Fitting a nanobody to dynein light chain 2

How can one binder satisfy exposed backbone, oily side chains and charged groups all at once? That is the problem posed by this site on cytoplasmic dynein light chain 2, where strands carrying nonpolar and aromatic residues run beside a helix bearing glutamate and lysine. Every structure and binding outcome here is a computational prediction, and none comes from an assay.

Target sequence: MSDRKAVIKNADMSEDMQQDAVDCATQAMEKYNIEKDIAAYIKKEFDKKYNPTWHCIVGRNFGSYVTHETKHFIYFYLGQVAILLFKSG

Starting nanobody: DVQLVESGGGLVQPGGSLRLSCVASGFTIRKYFMGWVRQAPGKGLEWVSYILVGFLLLYADSVEGRFAISRDNAKNTLYLQMNRLKPEDTAVYYCAKEYSHDVLLLGSPDFIAGQGTQVTVSS

In silico complex, binder last:
């Protein structure tokens, strides 16, 4: 099982949706070794549950500067992997 | 065909400023993650900044607060304003077009780039 620490850095979404994002990312990291596949999994799951169109960015040690144009947004760490998930449109 | 043409590089002293431009053709920059990556002499590629139109600006920690990414959709052109330049900013700067509209993997070399423009920061 994953022992990665989740740290939410910034969010503009409900607490239930924030927990879903963390859970979804945890599931993705348990299933996939390649970060590209992890990002794609998270985006697709959120499109299914919360409607299109979600965007997912995965990386390490990046600062985020999210514009105020999106209202469904979360930026969090899961271990040392930074994940930015937001909805456009 | 997709083409990216970078310009605006040059020699500047520490503390100086430069503005890089990237003219895109063959696609509309508005629809993609677009960014800047750089390669210092003898080193690998380092992502610098990304934009997703109207929604998102990203900066590497090393440039946050000093660099500003922007674009002009009418000219299909991406910009990078670089202020308070340091010697460690010396690199060839490439404009990057990501393949995905929805997913970005920072640090991945999987993108289309132009020829690059040299930035040299030296006394």
């Amino acid at each position: 099982m994953s022992d990665r620490k989740a740290v939410i850095k910034n969010a503009d979404m409900s607490e239930d949706m924030q927990q879903d994002a963390v859970d979804c990312a945890t599931q993705a990291m348990e299933k996939y070794n390649i970060e590209k596949d992890i990002a794609a999994y998270i985006k697709k799951e959120f499109d299914k549950k919360y409607n299109p169109t979600w965007h997912c960015i995965v990386g390490r040690n990046f600062g985020s500067y999210v514009t105020h144009e999106t209202k469904h947004f979360i930026y969090f760490y899961l271990g040392q992997v930074a994940i930015l998930l937001f909805k456009s449109g | 065909d997709v083409q990216l043409v970078e310009s605006g590089g040059g020699l500047v002293q520490p503390g100086g400023s430069l503005r890089l431009s990237c003219v895109a053709s063959g696609f509309t920059i508005r629809k993609y993650f677009m960014g800047w990556v750089r390669q210092a002499p003898g080193k690998g590629l380092e992502w610098v900044s990304y934009i997703l139109v109207g929604f998102l600006l990203l900066y590497a920690d090393s440039v946050e607060g000093r660099f500003a990414i922007s674009r002009d959709n009418a000219k299909n052109t991406l910009y990078l304003q670089m202020n308070r330049l340091k010697p460690e900013d010396t690199a060839v700067y490439y404009c990057a077009k990501e393949y995905s509209h929805d997913v970005l993997l920072l640090g991945s070399p999987d993108f289309i780039a132009g020829q690059g423009t040299q930035v040299t920061v030296s006394s």

Residues are numbered sequentially along each chain, without an antibody numbering scheme. Swaps are always in the binder, and the target's residues are marked as such. Each variant is compared with the baseline, the best design so far, which at first is the starting nanobody.

What does L57F do for the binder?

Result: Predicted binding is about the same, and the baseline stays. Leucine only grazes target Y65, V66 and T67, and phenylalanine only grazes the first two, so the ring finds little to rest on.

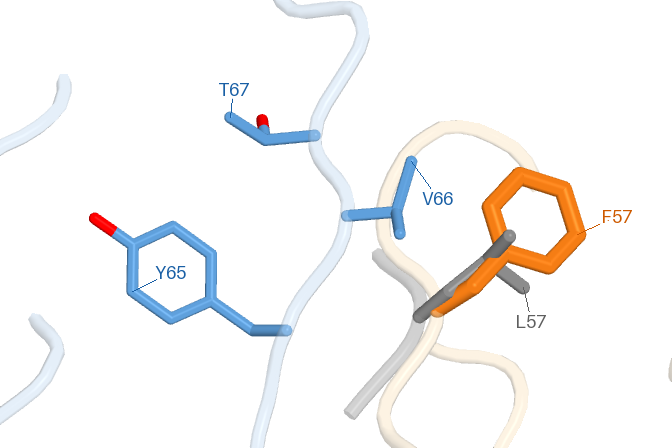
L57F is shown with the old side chain in gray, the new one in orange, and target Y65, V66 and T67 in blue. These views use one predicted model apiece and draw its polar contacts as dashes; the description keeps to bonds found in a majority of the models.

How does the same exchange fare as L106F?

Result: The variant is predicted to bind more weakly and is set aside. Leucine lies against target I57 and F62, while its backbone hydrogen-bonds to that of target V58. With phenylalanine the binder cannot be placed reliably, perhaps because the ring fits that spot poorly.

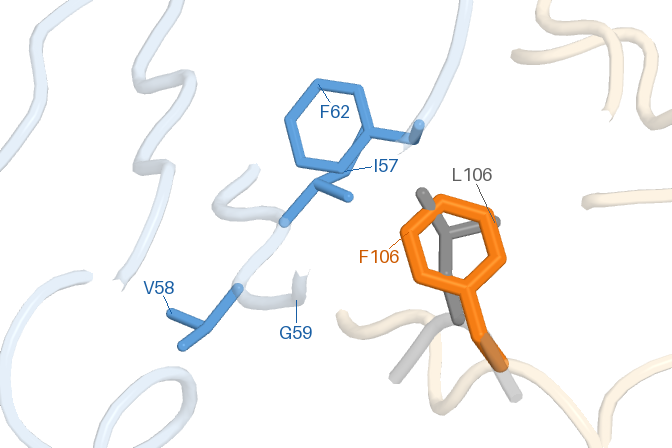
L106F is shown with target I57, V58, G59 and F62.

What happens with L52F?

Result: The modelled interaction is essentially unchanged, so leucine stays. It only brushes target F86, whereas the ring packs against target H55 and F86. Binder L58 also gains contact with target Y65, but losses elsewhere, including the salt bridge from binder D110 to target K36, may offset these gains.

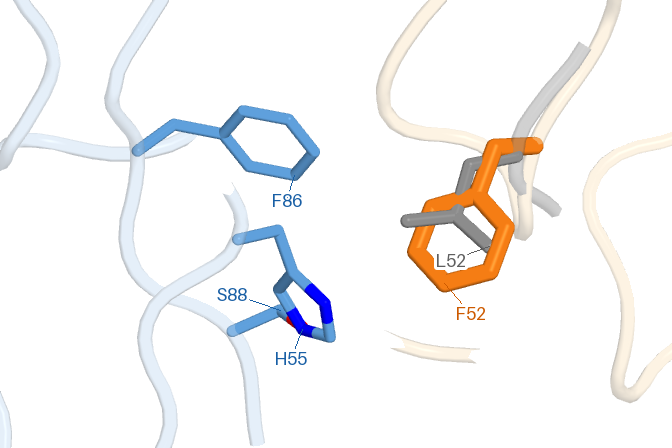
L52F appears beside target H55, F86 and S88.

Does L105Y change the prediction?

Result: The variant is about level with the baseline and is not kept. Tyrosine retains leucine's contacts with target E35, K36 and V58 and adds a hydrogen bond to that glutamate. In a possible trade-off, binder H101 loses its hydrogen bond to target H55, and binder D110 loses its salt bridge.

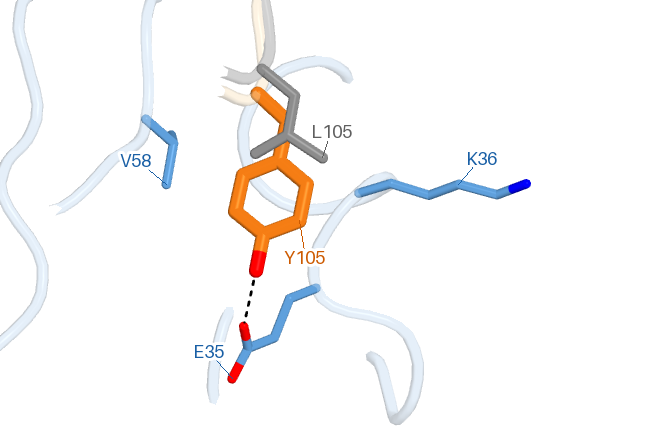
L105Y is drawn with target E35, K36 and V58.

What comes of moving a branch in the side chain with L56I?

Result: Predicted binding hardly moves, and the baseline stands. Leucine touches target V66, L84 and F86, while isoleucine keeps only the last. Staying nonpolar may be enough to make the smaller footprint tolerable.

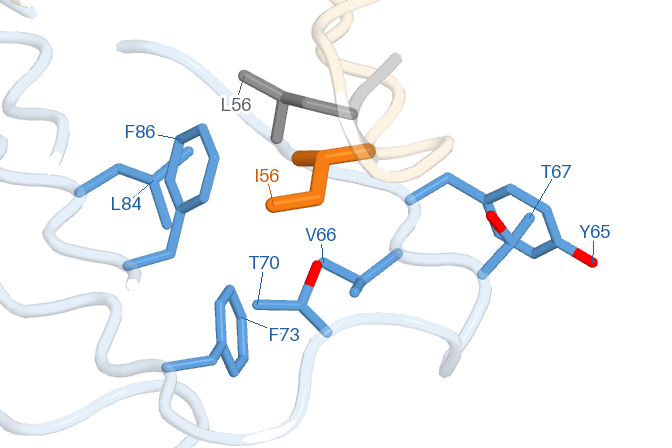
L56I is shown among target residues including V66, L84 and F86.

What do two swaps together, V53F/L105V, do?

Result: The variant is predicted to bind far more tightly and becomes the baseline. Binder V53 has no stable contact with the target, whereas F53 rests on target H55 and F86. At binder position 105, the shorter valine still meets target E35 and K36 but no longer reaches target V58. This comparison alone cannot divide the credit between the swaps.

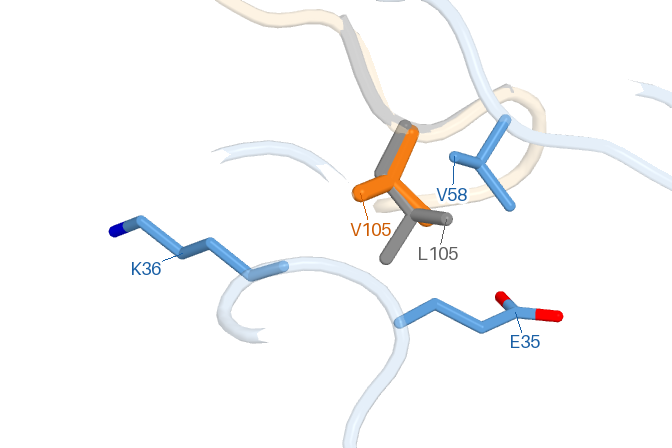
L105V, one of the paired swaps, is shown with target E35, K36 and V58.

How does the binder respond to F33L?

Result: It is a poorer predicted binder, so phenylalanine stays. The ring lies against target H55, while leucine makes no lasting contact. A broad aromatic face probably reaches the histidine more readily.

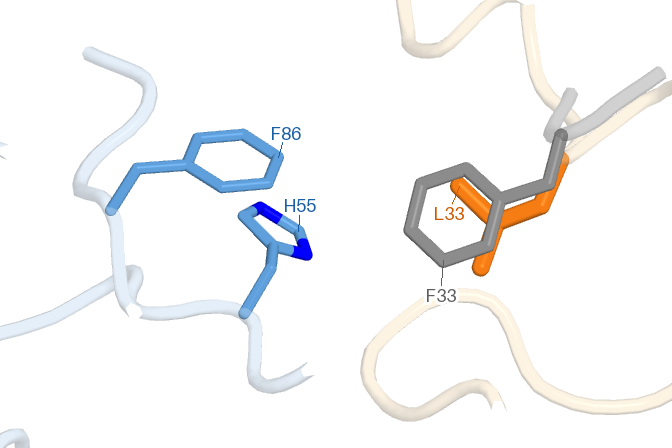
F33L appears with target H55 and F86.

What is the effect of F53T/F111L?

Result: The modelled interaction is about as strong as before, and neither swap is kept. Threonine gives up the ring's packing on target H55 and F86, and binder position 111 has no steady contact either way. New contacts, including binder L56 with target I57, may compensate. The ring at binder position 53 seems dispensable, at least in this pairing.

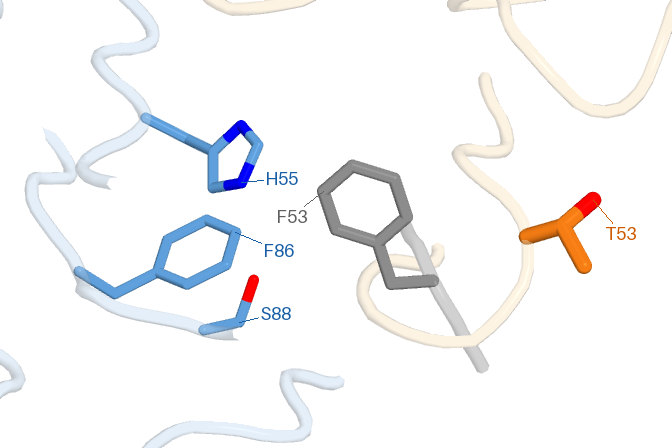
F53T is drawn beside target H55, F86 and S88.

What happens when L56D introduces a charge?

Result: The variant is far inferior by the score and is dropped. Leucine sits on target V66, L84 and F86, an oily patch where a carboxylate would probably shed water without finding a polar partner. No reliable bound arrangement emerges for the variant, so its contacts are unknown.

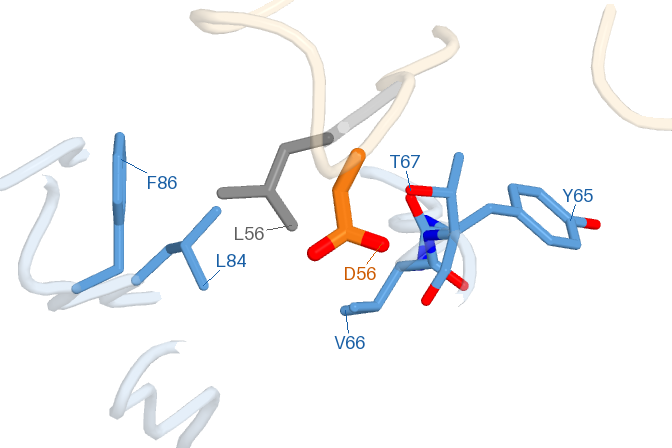
L56D is laid onto the earlier design's pose, with target Y65, V66, T67, L84 and F86.

How does L58S compare with the baseline?

Result: It is predicted to bind far more weakly, and leucine remains. Leucine only skims target I57, F62 and L84, yet with serine the binder's placement becomes uncertain. Nonpolar bulk may matter here, but such light contacts do not explain so large a loss.

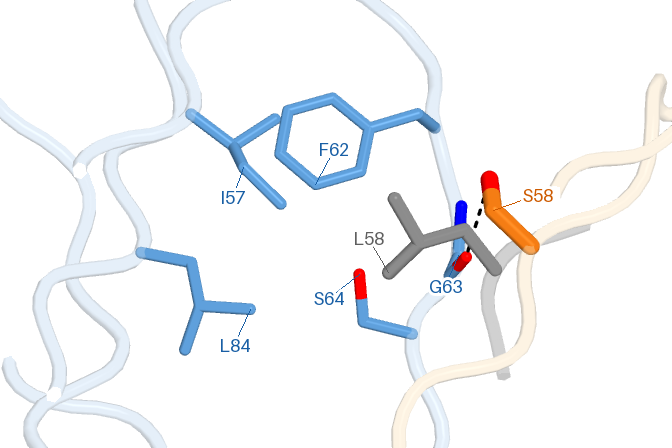
L58S is shown with target I57, F62, G63, S64 and L84.

What does F53M bring?

Result: The modelled interaction gets stronger, and this variant is the new baseline. Methionine has no steady target contact in this model, unlike the ring on target H55 and F86. However, binder F55 now packs against target H55 and T67, and binder L56 against target I57, though some other contacts go. The flexible side chain may help indirectly by letting its loop settle differently.

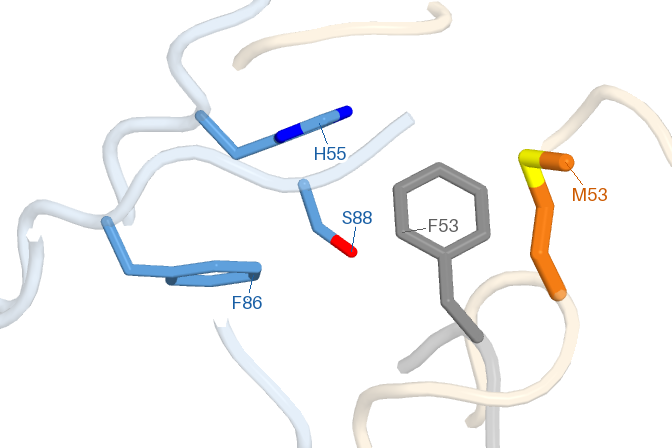
F53M appears alongside target H55, F86 and S88.

What follows from V105L, which restores the starting residue?

Result: The variant is a far poorer predicted binder, so valine stays. Both residues touch target E35 and K36, and leucine also reaches target V58, so lost contact is not the explanation. Valine's compact shape may sit better against the helix. This single swap suggests that L105V contributes to the earlier paired gain.

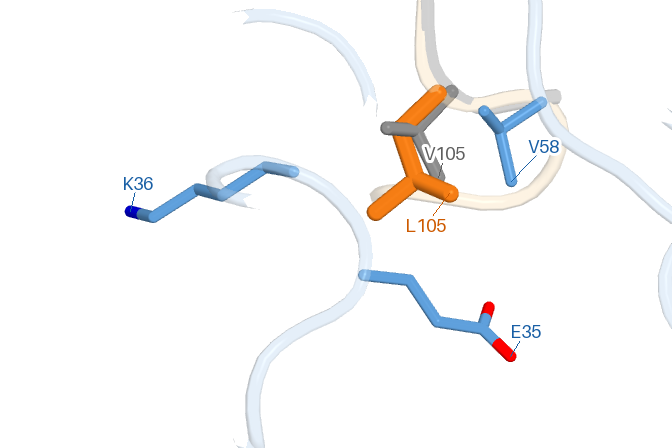
V105L is drawn with target E35, K36 and V58.

How does the design fare with L57P?

Result: The modelled interaction gets much weaker, and the swap is discarded. In the current baseline, binder L57 packs against target Y65 and shares a backbone hydrogen bond with it. Proline only grazes target Y65 and T67, and binder F55 loses its backbone pairing with target T67. Having no amide hydrogen and little backbone freedom, proline probably disrupts the strand-like pairing.

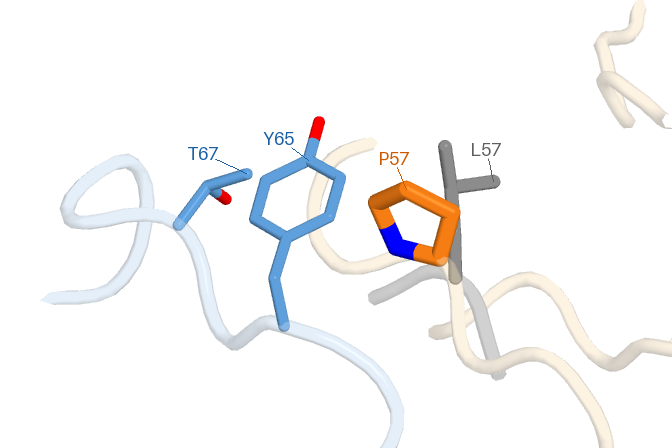
L57P is shown next to target Y65 and T67.

What does a positive charge do in V105R?

Result: The variant is predicted to bind far more weakly and is not kept. Valine rests against target E35 and K36, while the arginine variant yields no trustworthy pose. Arginine could in principle pair with the glutamate, but its length and the neighbouring lysine may count against it.

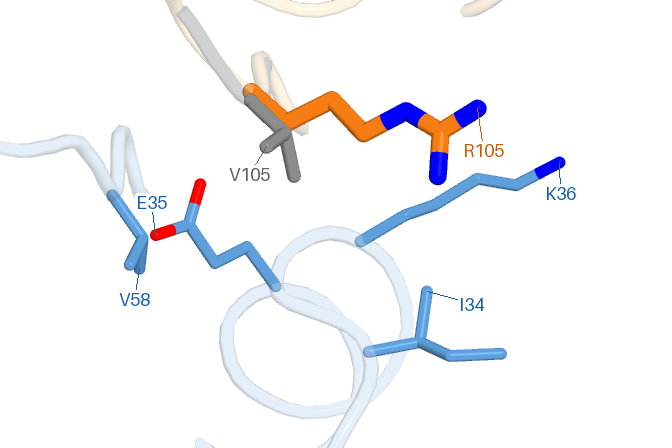
V105R appears with target I34, E35, K36 and V58.

And what does arginine do in F55R?

Result: The variant roughly ties with the baseline, which stands. Phenylalanine packs against target H55, T67, F86 and S88, whereas arginine only brushes target V66 through E69. New backbone hydrogen bonds, from binder L57 to target V66 and binder Y59 to target S64, suggest that the loop compensates by shifting its pairing.

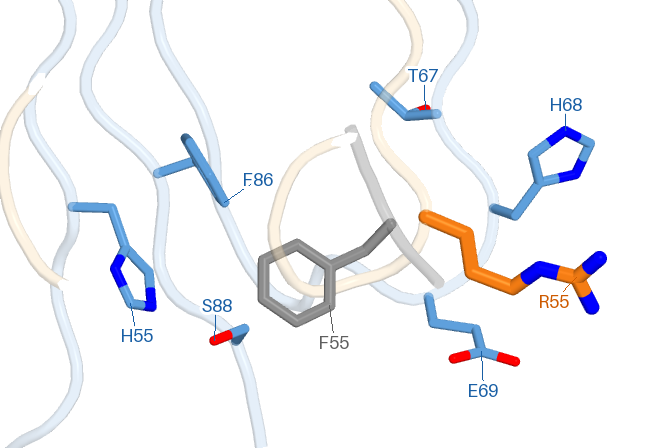
F55R is drawn with target H55, T67, H68, E69, F86 and S88.

Where does L56F leave the design?

Result: It is a better predicted binder and becomes the baseline. Leucine at this stage touches target I57 and F86, while phenylalanine reaches target Y65, V66, T70, F73, L84 and F86. The larger ring seems to fill this mostly nonpolar pocket more completely, consistent with a position that tolerates isoleucine and rejects aspartate.

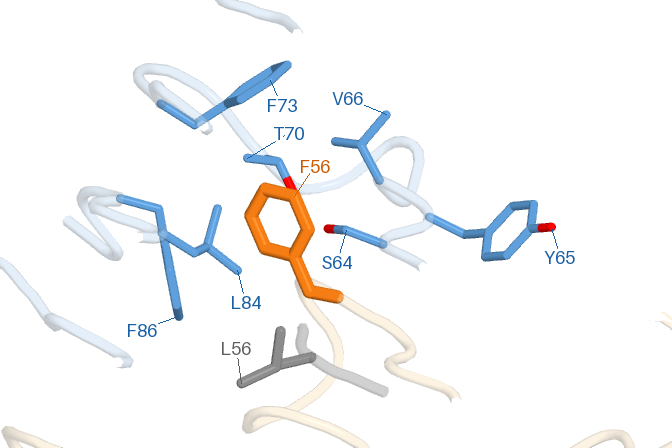
L56F is shown among target S64, Y65, V66, T70, F73, L84 and F86.

How does L106F behave on this baseline?

Result: It is far inferior by the score, so leucine stays. The backbone hydrogen bond to target V58 survives, but where leucine packs against target I57, G59 and F62, the ring keeps only the last. Binder W47 also loses contact with target F62. Both tests of this swap point to a shape mismatch.

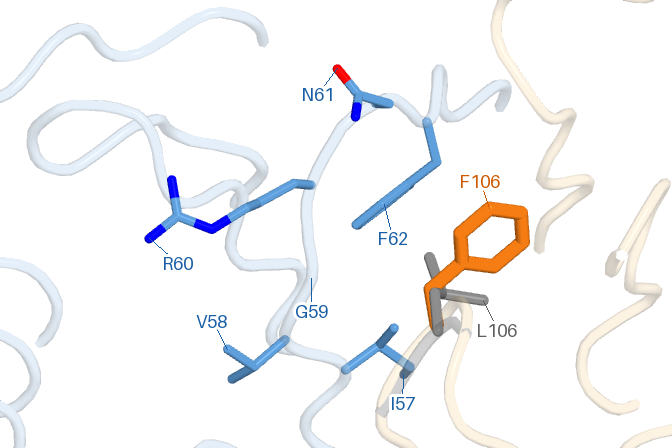
L106F appears with the target stretch from I57 to F62.

The best design overall carries V53M/L56F/L105V relative to the start. It is predicted to bind far more tightly than the starting nanobody, and its interface is modelled with confidence.

Final sequence: DVQLVESGGGLVQPGGSLRLSCVASGFTIRKYFMGWVRQAPGKGLEWVSYILMGFFLLYADSVEGRFAISRDNAKNTLYLQMNRLKPEDTAVYYCAKEYSHDVLVLGSPDFIAGQGTQVTVSS

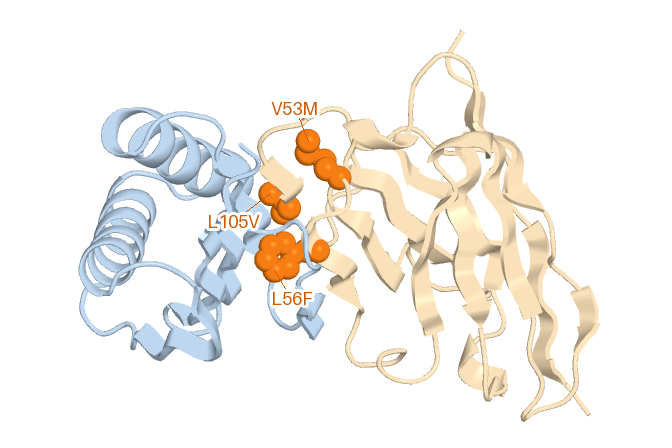
The whole final complex is shown with the target in pale blue, the binder in pale orange, and the side chains that differ from the start as orange spheres.

For this target, the predictions favor backbone pairing along two stretches. Binder D102, L104 and L106 hydrogen-bond to the backbone of target C56 and V58, while binder F55, L57 and Y59 pair with target T67, Y65 and G63. Salt bridges join binder D102 and D110 to target K43 and K36, though no swap tests them directly.

Among the binder's side chains, the predictions favor phenylalanine at 56 for the pocket around target F73, L84 and F86, compact valine at 105 against the helix, and leucines at 58 and 106 near target F62. They also favor an aromatic ring at 33 and methionine at 53, both of which touch target H55 in the final model. Binder positions 52 and 55 tolerate the swaps tried. The things to avoid in the binder are a negative charge at 56, proline at 57, a small polar residue at 58, loss of the ring at 33, longer side chains at 105 and a bulky ring at 106.